Engineer: How does an antibody grip a surface where greasy side chains lie among lysines and glutamates, covering the former without stranding the charges? The target is the MTH538 TIR-like domain from Flavobacteriales.

Target: MKYFVCYTIRDKEITFSLLQHYANFLKISGDVYIDLINNNSLDKQKRVFQELDQCDVLIIIETKNVYNSKWVELEINRALELKKEIVKISVKSILEKISNSNTFC

Starting Fv: VH: EVQLVESGGGLVQPGGSLRLSCAASGFDIEDIWIHWVRQAPGKGLEWVASIEADSDLEYYADSVKGRFTISADTSKNTAYLQMNSLRAEDTAVYYCAREAETGVYNKFGTLDYWGQGTLVTVSS VL: DIQMTQSPSSLSASVGDRVTITCRASQSGVKLVAWYQQKPGKAPKLLIYSTDNLQSGVPSRFSGSRSGTDFTLTISSLQPEDFATYYCQQVSPKPWTFGQGTKVEIK

Structure prediction before any mutation:
Amino acid sequence: MKYFVCYTIRDKEITFSLLQHYANFLKISGDVYIDLINNNSLDKQKRVFQELDQCDVLIIIETKNVYNSKWVELEINRALELKKEIVKISVKSILEKISNSNTFC
Amino acid sequence: EVQLVESGGGLVQPGGSLRLSCAASGFDIEDIWIHWVRQAPGKGLEWVASIEADSDLEYYADSVKGRFTISADTSKNTAYLQMNSLRAEDTAVYYCAREAETGVYNKFGTLDYWGQGTLVTVSS
Amino acid sequence: DIQMTQSPSSLSASVGDRVTITCRASQSGVKLVAWYQQKPGKAPKLLIYSTDNLQSGVPSRFSGSRSGTDFTLTISSLQPEDFATYYCQQVSPKPWTFGQGTKVEIK
Repeated sequence: MKYFVCYTIRDKEITFSLLQHYANFLKISGDVYIDLINNNSLDKQKRVFQELDQCDVLIIIETKNVYNSKWVELEINRALELKKEIVKISVKSILEKISNSNTFC
Repeated sequence: EVQLVESGGGLVQPGGSLRLSCAASGFDIEDIWIHWVRQAPGKGLEWVASIEADSDLEYYADSVKGRFTISADTSKNTAYLQMNSLRAEDTAVYYCAREAETGVYNKFGTLDYWGQGTLVTVSS
Repeated sequence: DIQMTQSPSSLSASVGDRVTITCRASQSGVKLVAWYQQKPGKAPKLLIYSTDNLQSGVPSRFSGSRSGTDFTLTISSLQPEDFATYYCQQVSPKPWTFGQGTKVEIK
């Protein structure tokens, strides 16, 4: 299972820490692509679309401005065109999942 | 069984206010987008407003922005549309509808269950 | 803004006829549509999702297709119960835009 995580950093609740903890949770069940974590700078559009084209599931973190982002709109429209599974999740739900999976490492 | 039941429609004068209710059963409205879609007499469908309570997101059509407020009371599993500063062009049957659950054969963005509608008439 | 333009606005046809309704997107960004049927005095009912997938319980005489920015609903053999108005809807998350409708009348 390969996950592509779609989000906007325009919303303050989207932090590197949140994305890293969520990635760690998802890695229990599959491979994860999160552009902010997997790239020190904005990656070229080719890399992002290559990863999106190869994913099984697009995950949208629904925050106030996520659907106002032109880049997010391109990712969603590409996923729709390729008939990818799309999952919507709130920051509240992510925090609940992270809290329940306690990290004792 | 999924059901949506609208209530609160009626006759109101221009400039007046009305609150519509959308009582949901068979699913939790906290987890699902709820939409209000209206239909003026003899006219087509027009999207009005949407809410997703879990993410605290609300969207409005330009024609109602600043006058209408969508809300949800998850403890009552009910969505609301507060309509203020009503105009004659707001006269319509108002439907609430839910968006299809994600992960079910890519029904993304579709409205799979609708209520029966409630009539709002704005007239002098 | 993306607009969905349906054609024709109304039509009259005989039982058994093949009926085609077109929904045209104003921009090429629209990839998928849904189709709804509305009978007089009733709420709309989902017929087709993701352009060409039949909703459960919908008769197989209904079908959907796409060519570029044109999306088509086809009724292969019109039945008396198909008297209704049909709406297309853009599937993108915003805006939730409907076509203006096509009224189908049985002769």

Analyst: It has to match shape and charge together. All structures here are computed, and the binding effects are predictions drawn from them, not measurements. Numbering runs sequentially along each chain. Each mutant is compared with the reference, the best design so far.

Engineer: What about heavy-chain E52L/T102S? E52 sits near the like charge of target E62, and T102 grazes target I86, V87 and K88.

Analyst: This is expected to be a weaker binder. No reliable pose emerges, so contacts cannot explain why removing a likely repulsion fails to pay.

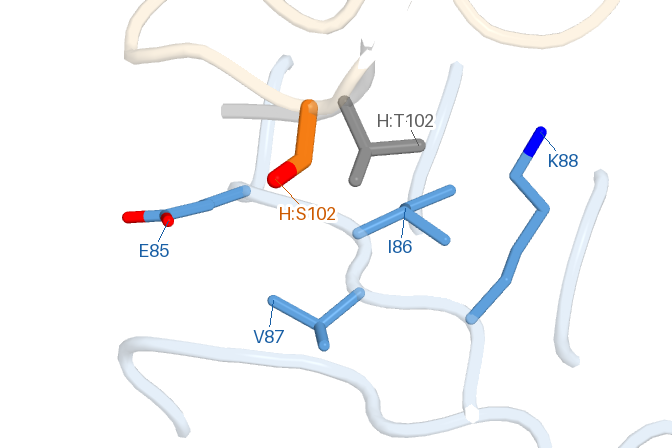
Heavy-chain T102S beside target E85 through K88, with the old side chain gray, the new one orange and the target blue. Throughout, dashed lines are the polar contacts of just the one model drawn; a bond that most other predictions lack is treated as absent in the text.

Engineer: And heavy-chain L57I/Y59E/F108S with light-chain L32F? L57 rests on target E62, T63 and K64, Y59 on Y67, and L32 on L80. F108 covers target I60, I76, L80, I86 and K88.

Analyst: The modelled interaction gets weaker, and the placement is uncertain. Trading two aromatic rings for polar groups plausibly costs hydrophobic contact.

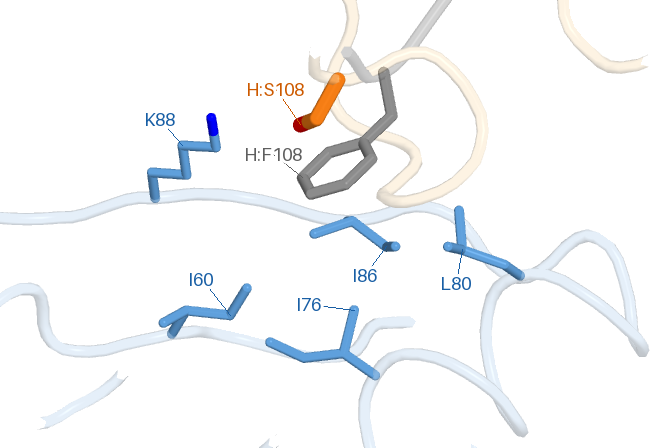
Heavy-chain F108S, overlaid on the earlier pose, with target I60, I76, L80, I86 and K88.

Engineer: What if heavy-chain T102S/F108M changes that grazing threonine and the patch-covering ring, both in CDR-H3?

Analyst: That is expected to be a much stronger binder, and it becomes the reference. The pose shifts: heavy-chain S102 and G103 hydrogen-bond through their backbones to target K88, M108 moves to target Y67, and heavy-chain Y105 reaches target I60. The reseated loop may explain the gain, but neither mutation is isolated.

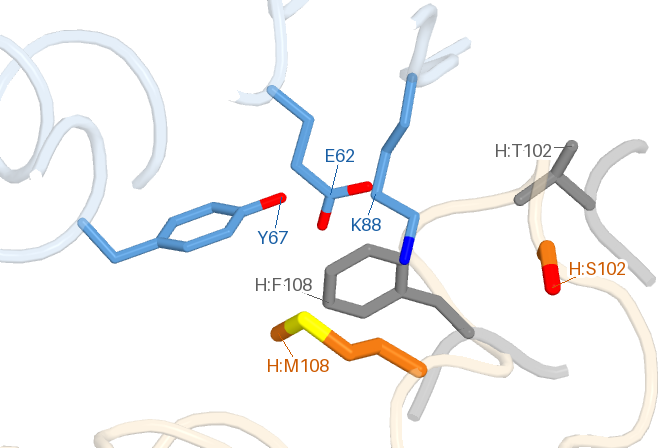
Heavy-chain F108M/T102S near target E62, Y67 and K88, with the old binder overlaid on the new pose.

Engineer: Take heavy-chain D54Q with light-chain K31Y. D54 hydrogen-bonds to target S90 and S93, near the like-charged E96. K31 pairs with target E73 and lies against I76 and L80.

Analyst: The pair is predicted to be harmful. Q54 keeps the serine bonds and touches target K92, while Y31 meets target N77 and L80 and hydrogen-bonds to E81. These may not repay the lost salt bridge in this pose.

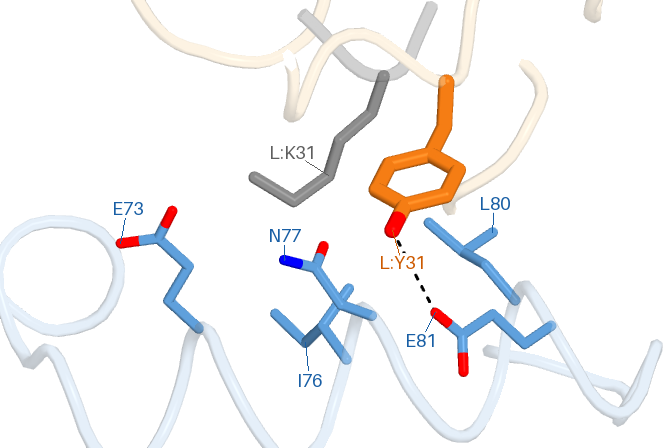
Light-chain K31Y among target E73, I76, N77, L80 and E81.

Engineer: How about heavy-chain D54Y/Y59E/S102Q with light-chain K31Q? Besides those D54 and K31 contacts, Y59 bonds to target K64's backbone, and S102's backbone to target K88.

Analyst: It is far less likely to bind, by the model, which settles on no clear arrangement. Several polar contacts are disturbed together, so the cause stays open.

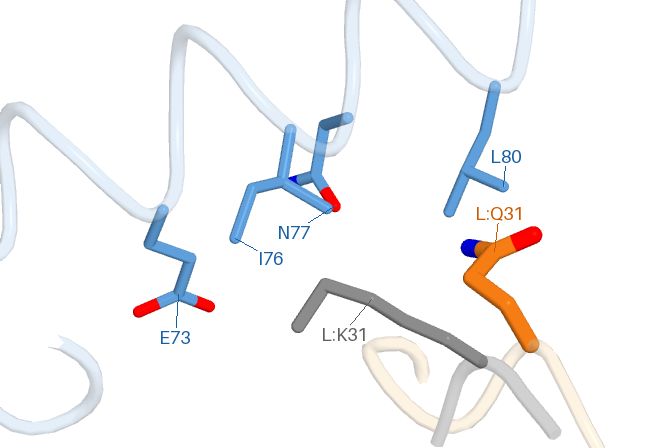
Light-chain K31Q, overlaid on the earlier pose, with target E73, I76, N77 and L80.

Engineer: Consider heavy-chain E52S/M108F. E52 still faces target E62, and M108 leans on target Y67.

Analyst: The modelled interaction gets stronger, making this the reference. The pose shifts, returning F108 to the hydrophobic patch. Heavy-chain S55 bonds to target E62, and heavy-chain D54 pairs with target K92, though the loop's backbone bonds to K88 go. This design differs from the opening mutant only in having serine rather than leucine at heavy-chain 52, so a small polar residue seems to suit the spot beside E62.

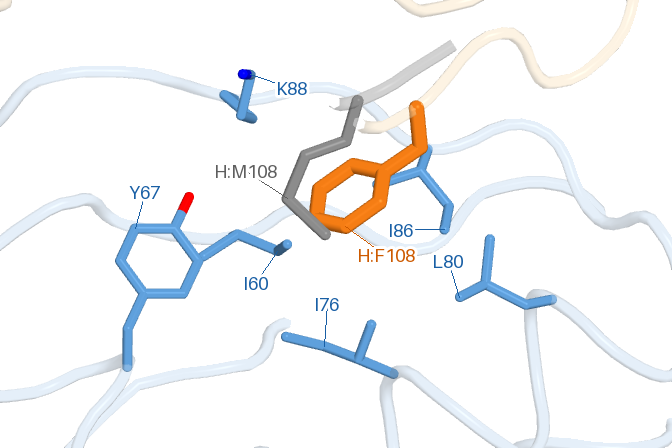
Heavy-chain M108F with target I60, Y67, I76, L80, I86 and K88, the old binder overlaid on the new pose.

Engineer: What of heavy-chain E99D with light-chain L32I? E99 forms a salt bridge with target K88, and L32 touches target L80.

Analyst: Though conservative, the changes are predicted to be harmful. Both contacts survive, but light-chain S92 loses its hydrogen bond to target N77. Altered reach or branching may disturb the fit nearby.

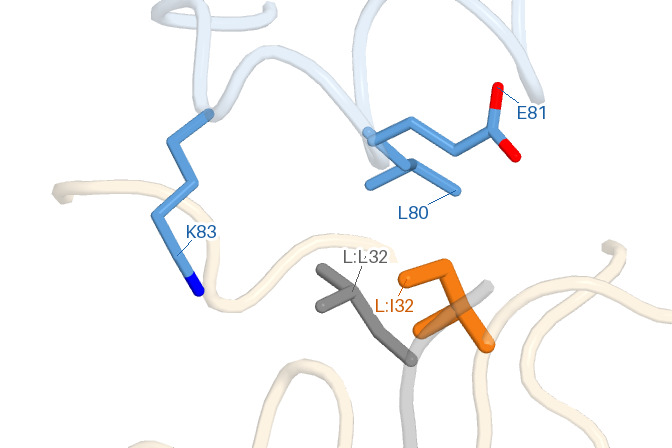
Light-chain L32I beside target L80, E81 and K83.

Engineer: Suppose heavy-chain G103P/F108V joins light-chain S50P/P93L. G103 now bonds backbone to backbone with target I86, and F108 covers the patch. S50 brushes target K83, and P93 rests on target E73.

Analyst: Expect a much weaker binder, with no dependable predicted pose. Proline restricts the backbone and lacks an amide hydrogen, while valine covers less than phenylalanine; either could contribute.

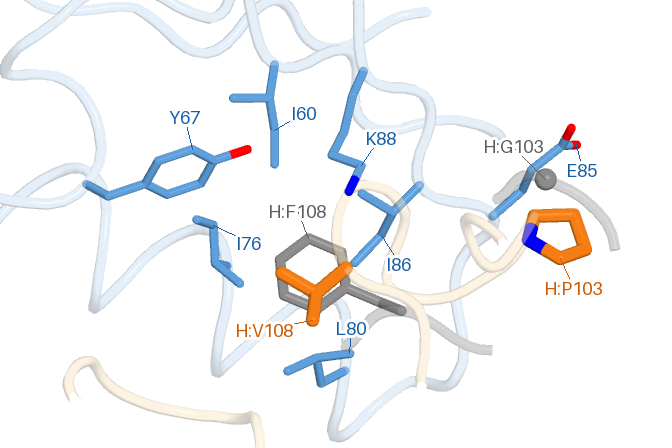
Heavy-chain F108V/G103P, overlaid on the earlier pose, with target residues including I76, L80, I86 and K88.

Engineer: And heavy-chain Y59R with light-chain V91F? Y59 lies on target Y67 and bonds to K64's backbone; V91 hardly reaches target L80.

Analyst: The modelled interaction gets much weaker. F91 does reach L80, but R59 only skims target Y67 and N68. Losing the tyrosine's ring contact and hydrogen bond may outweigh that gain.

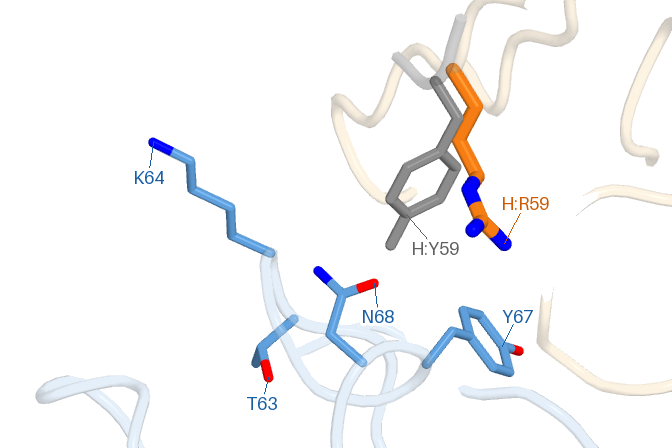
Heavy-chain Y59R near target T63, K64, Y67 and N68.

Engineer: What does heavy-chain L57V/S102D do? L57 spans target E62, T63 and K64, and S102 lightly touches target I86 through K88.

Analyst: It is predicted to be very harmful. D102 gains a salt bridge and hydrogen bond with K88, but the shorter V57 leaves E62, and heavy-chain G103 loses its bond to I86. An added charge pair apparently cannot rescue the altered fit.

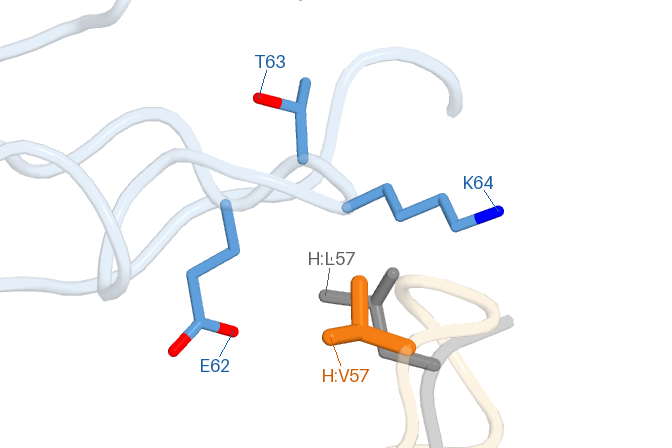
Heavy-chain L57V against target E62, T63 and K64.

Engineer: Now heavy-chain G103V with light-chain K31Y? G103 has that backbone bond to target I86. In this reference, K31 touches target N77 and forms a salt bridge with E81.

Analyst: The mutant is less likely to bind, by the model. Y31 touches both residues without the charge pairing, and V103 has no lasting contact. Branched valine may not fit a turn that glycine allows.

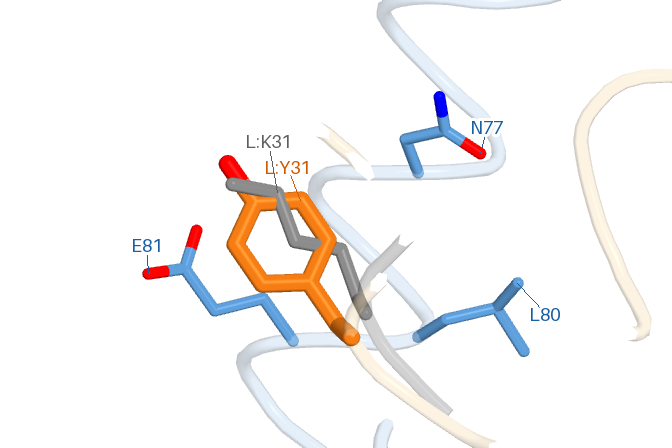
Light-chain K31Y with target N77, L80 and E81.

Engineer: What about light-chain K31Y/K94V, altering that same lysine and the one resting on target Y67?

Analyst: This is expected to be a far weaker binder. Y31 behaves as before, while V94 loses hold of the target. Lysine's long hydrocarbon stem may supply a reach that valine lacks.

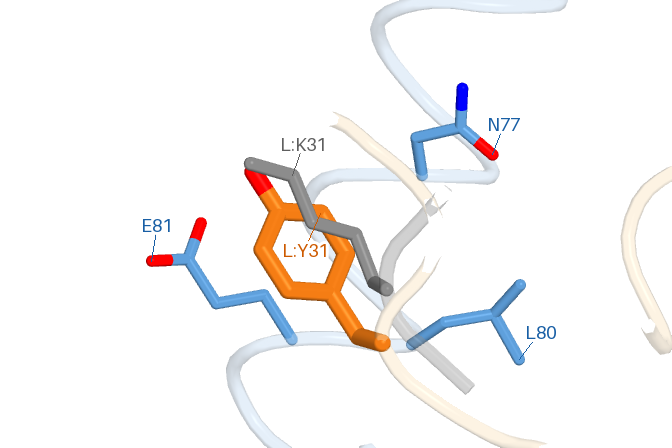
Light-chain K31Y facing target N77, L80 and E81.

Engineer: Take heavy-chain L57Q with light-chain K31D/L32F/S50N. L57 covers target E62 through K64, and the others meet target N77 and E81, L80, and, faintly, K83.

Analyst: Binding becomes far less likely, by the model, and the pose is unresolved. An aspartate near target E81 could be repelled, but that is conjecture amid so many changes.

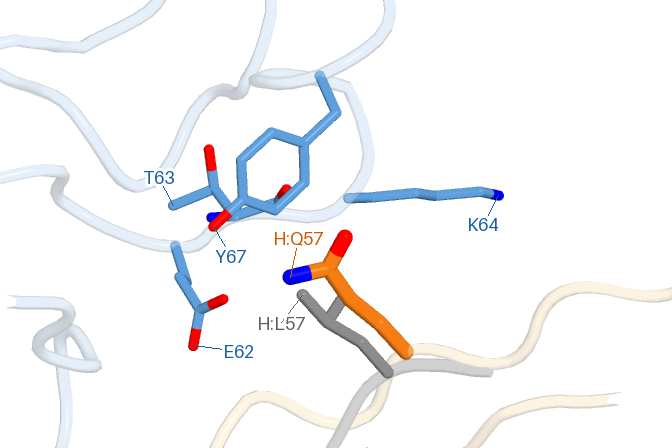
Heavy-chain L57Q near target E62, T63, K64 and Y67.

Engineer: How does heavy-chain S55L/Y59D/N106R with light-chain K31H fare? S55 bonds to target E62, Y59 holds target K64 and Y67, N106 skims target L80, K83 and K84, and K31 pairs with target E81.

Analyst: The modelled interaction gets far weaker. In a shifted pose, L55 touches target E62 and T63, R106 reaches K88, and H31 meets L80 and E81. D59 loses contact, and heavy-chain E30 and D54 both release target K92. The new packing seems a poor exchange for those anchors.

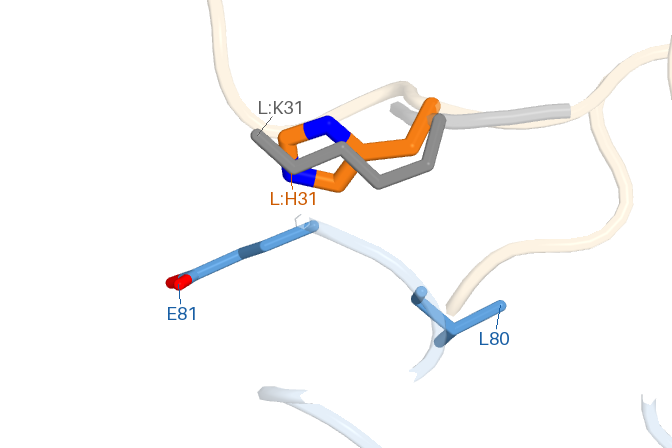
Light-chain K31H beside target L80 and E81, with the old binder overlaid on the new pose.

Engineer: And heavy-chain G103A with light-chain D52L? G103 bonds to target I86's backbone, and D52 forms a salt bridge with target K83.

Analyst: Together they are predicted to be very harmful. A103 only brushes target E85 and I86, and L52 makes no stable contact. Leaving K83 without its counter-charge is a plausible cost, alongside the changed loop.

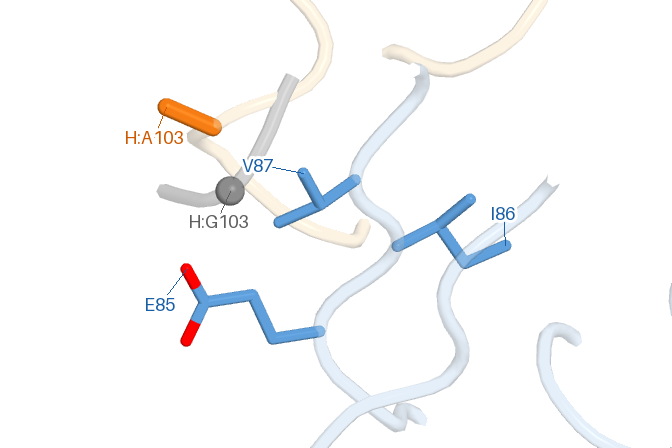
Heavy-chain G103A beside target E85, I86 and V87.

Engineer: What about heavy-chain N106W with light-chain V91Y? Both old residues graze target L80, and N106 also K83 and K84.

Analyst: The result is expected to be a much weaker binder. Neither ring finds a firm seat, while light-chain G29 loses target N77 and light-chain K94 loses target Y67. The bulk may displace neighbours.

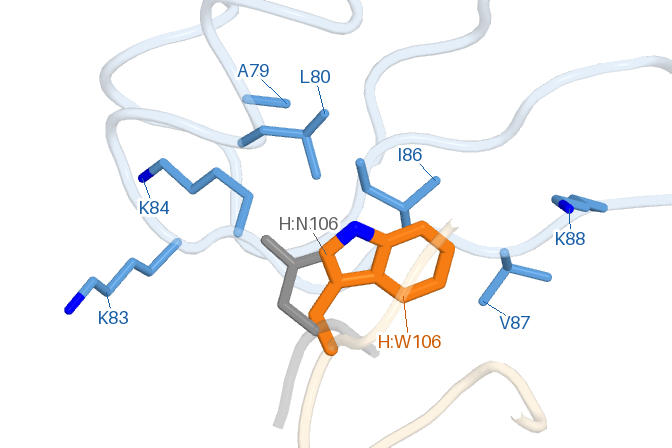
Heavy-chain N106W near target residues including L80, K83, K84 and I86.

Engineer: Consider light-chain L32W/S50F, where L32 lies on target L80 and S50 brushes target K83.

Analyst: The modelled interaction gets weaker. Both rings contact L80, and light-chain P93 gains target Y67 and I76. However, light-chain G29 and K31 leave target N77, and heavy-chain G103 releases I86. Crowding around L80 may unseat the surrounding loops.

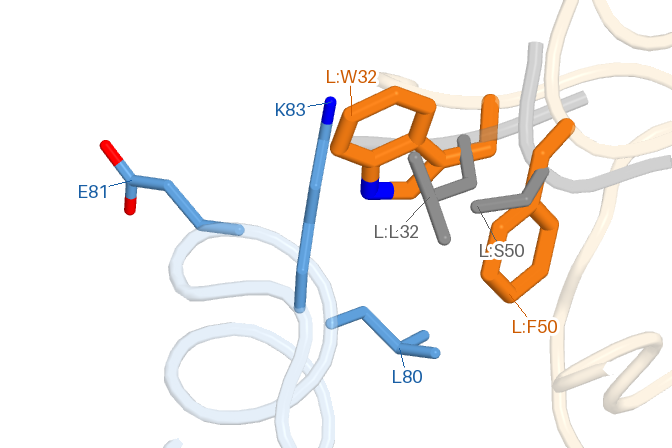
Light-chain L32W/S50F around target L80, E81 and K83.

Engineer: And heavy-chain D54E/Y105P with light-chain G29N/K31P? D54 bonds to target S90 and S93 and pairs with K92; Y105 has no persistent contact. G29's backbone bonds to target N77, and K31 meets N77 and E81.

Analyst: The combination is predicted to be helpful and becomes the reference. E54 keeps the serine bonds, N29 adds a bond to target E73, and P31 lies across target N77, L80 and E81. P105 still makes no steady contact. The salt bridges from positions 54 and 31 disappear, as does heavy-chain G103's bond to I86, so none is indispensable. Closer fit and proline-stiffened loops may compensate, but no single mutation can take credit.

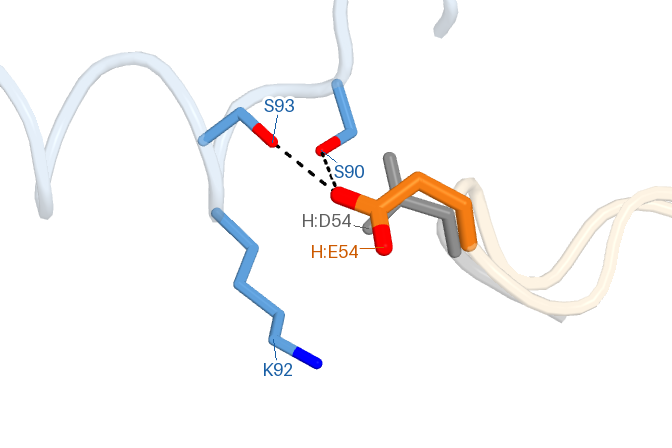
Heavy-chain D54E with target S90, K92 and S93.

Engineer: Which design comes out best overall?

Analyst: That one, carrying heavy-chain E52S/D54E/T102S/Y105P and light-chain G29N/K31P. It is expected to be a much stronger binder than the start, with a confidently modelled interface.

Its sequence: VH: EVQLVESGGGLVQPGGSLRLSCAASGFDIEDIWIHWVRQAPGKGLEWVASISAESDLEYYADSVKGRFTISADTSKNTAYLQMNSLRAEDTAVYYCAREAESGVPNKFGTLDYWGQGTLVTVSS VL: DIQMTQSPSSLSASVGDRVTITCRASQSNVPLVAWYQQKPGKAPKLLIYSTDNLQSGVPSRFSGSRSGTDFTLTISSLQPEDFATYYCQQVSPKPWTFGQGTKVEIK

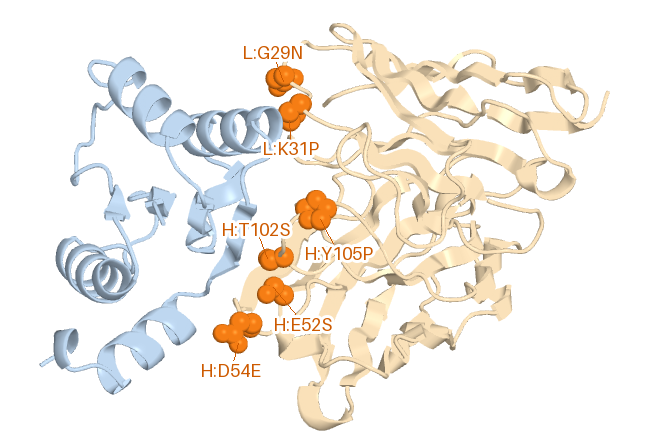
The whole final complex, with the target pale blue, the binder pale orange and side chains differing from the start as orange spheres.

Engineer: So what does this target want?

Analyst: The predictions favor a hydrophobic centre with a well-fitted polar rim. Heavy-chain F108 covers target I76, L80, I86 and K88, although methionine works in another pose. Light-chain L32 and P31 flank target L80, heavy-chain L57 spans target E62 through K64, and heavy-chain Y59 and light-chain K94 meet target Y67.

Acids at heavy-chain 30 and 99 and light-chain 52 answer target K92, K88 and K83, respectively. Hydrogen-bonding side chains at heavy-chain 33 and 55 serve target E62, at heavy-chain 54 the target serines, and at light-chain 29 and 92 target E73 and N77. Small residues are favored at heavy-chain 52, 102 and 103.

The predictions discourage extra aromatic bulk around target L80, charged replacements for heavy-chain Y59, and larger residues at heavy-chain G103. These warnings come from combined mutations, so each is an inference.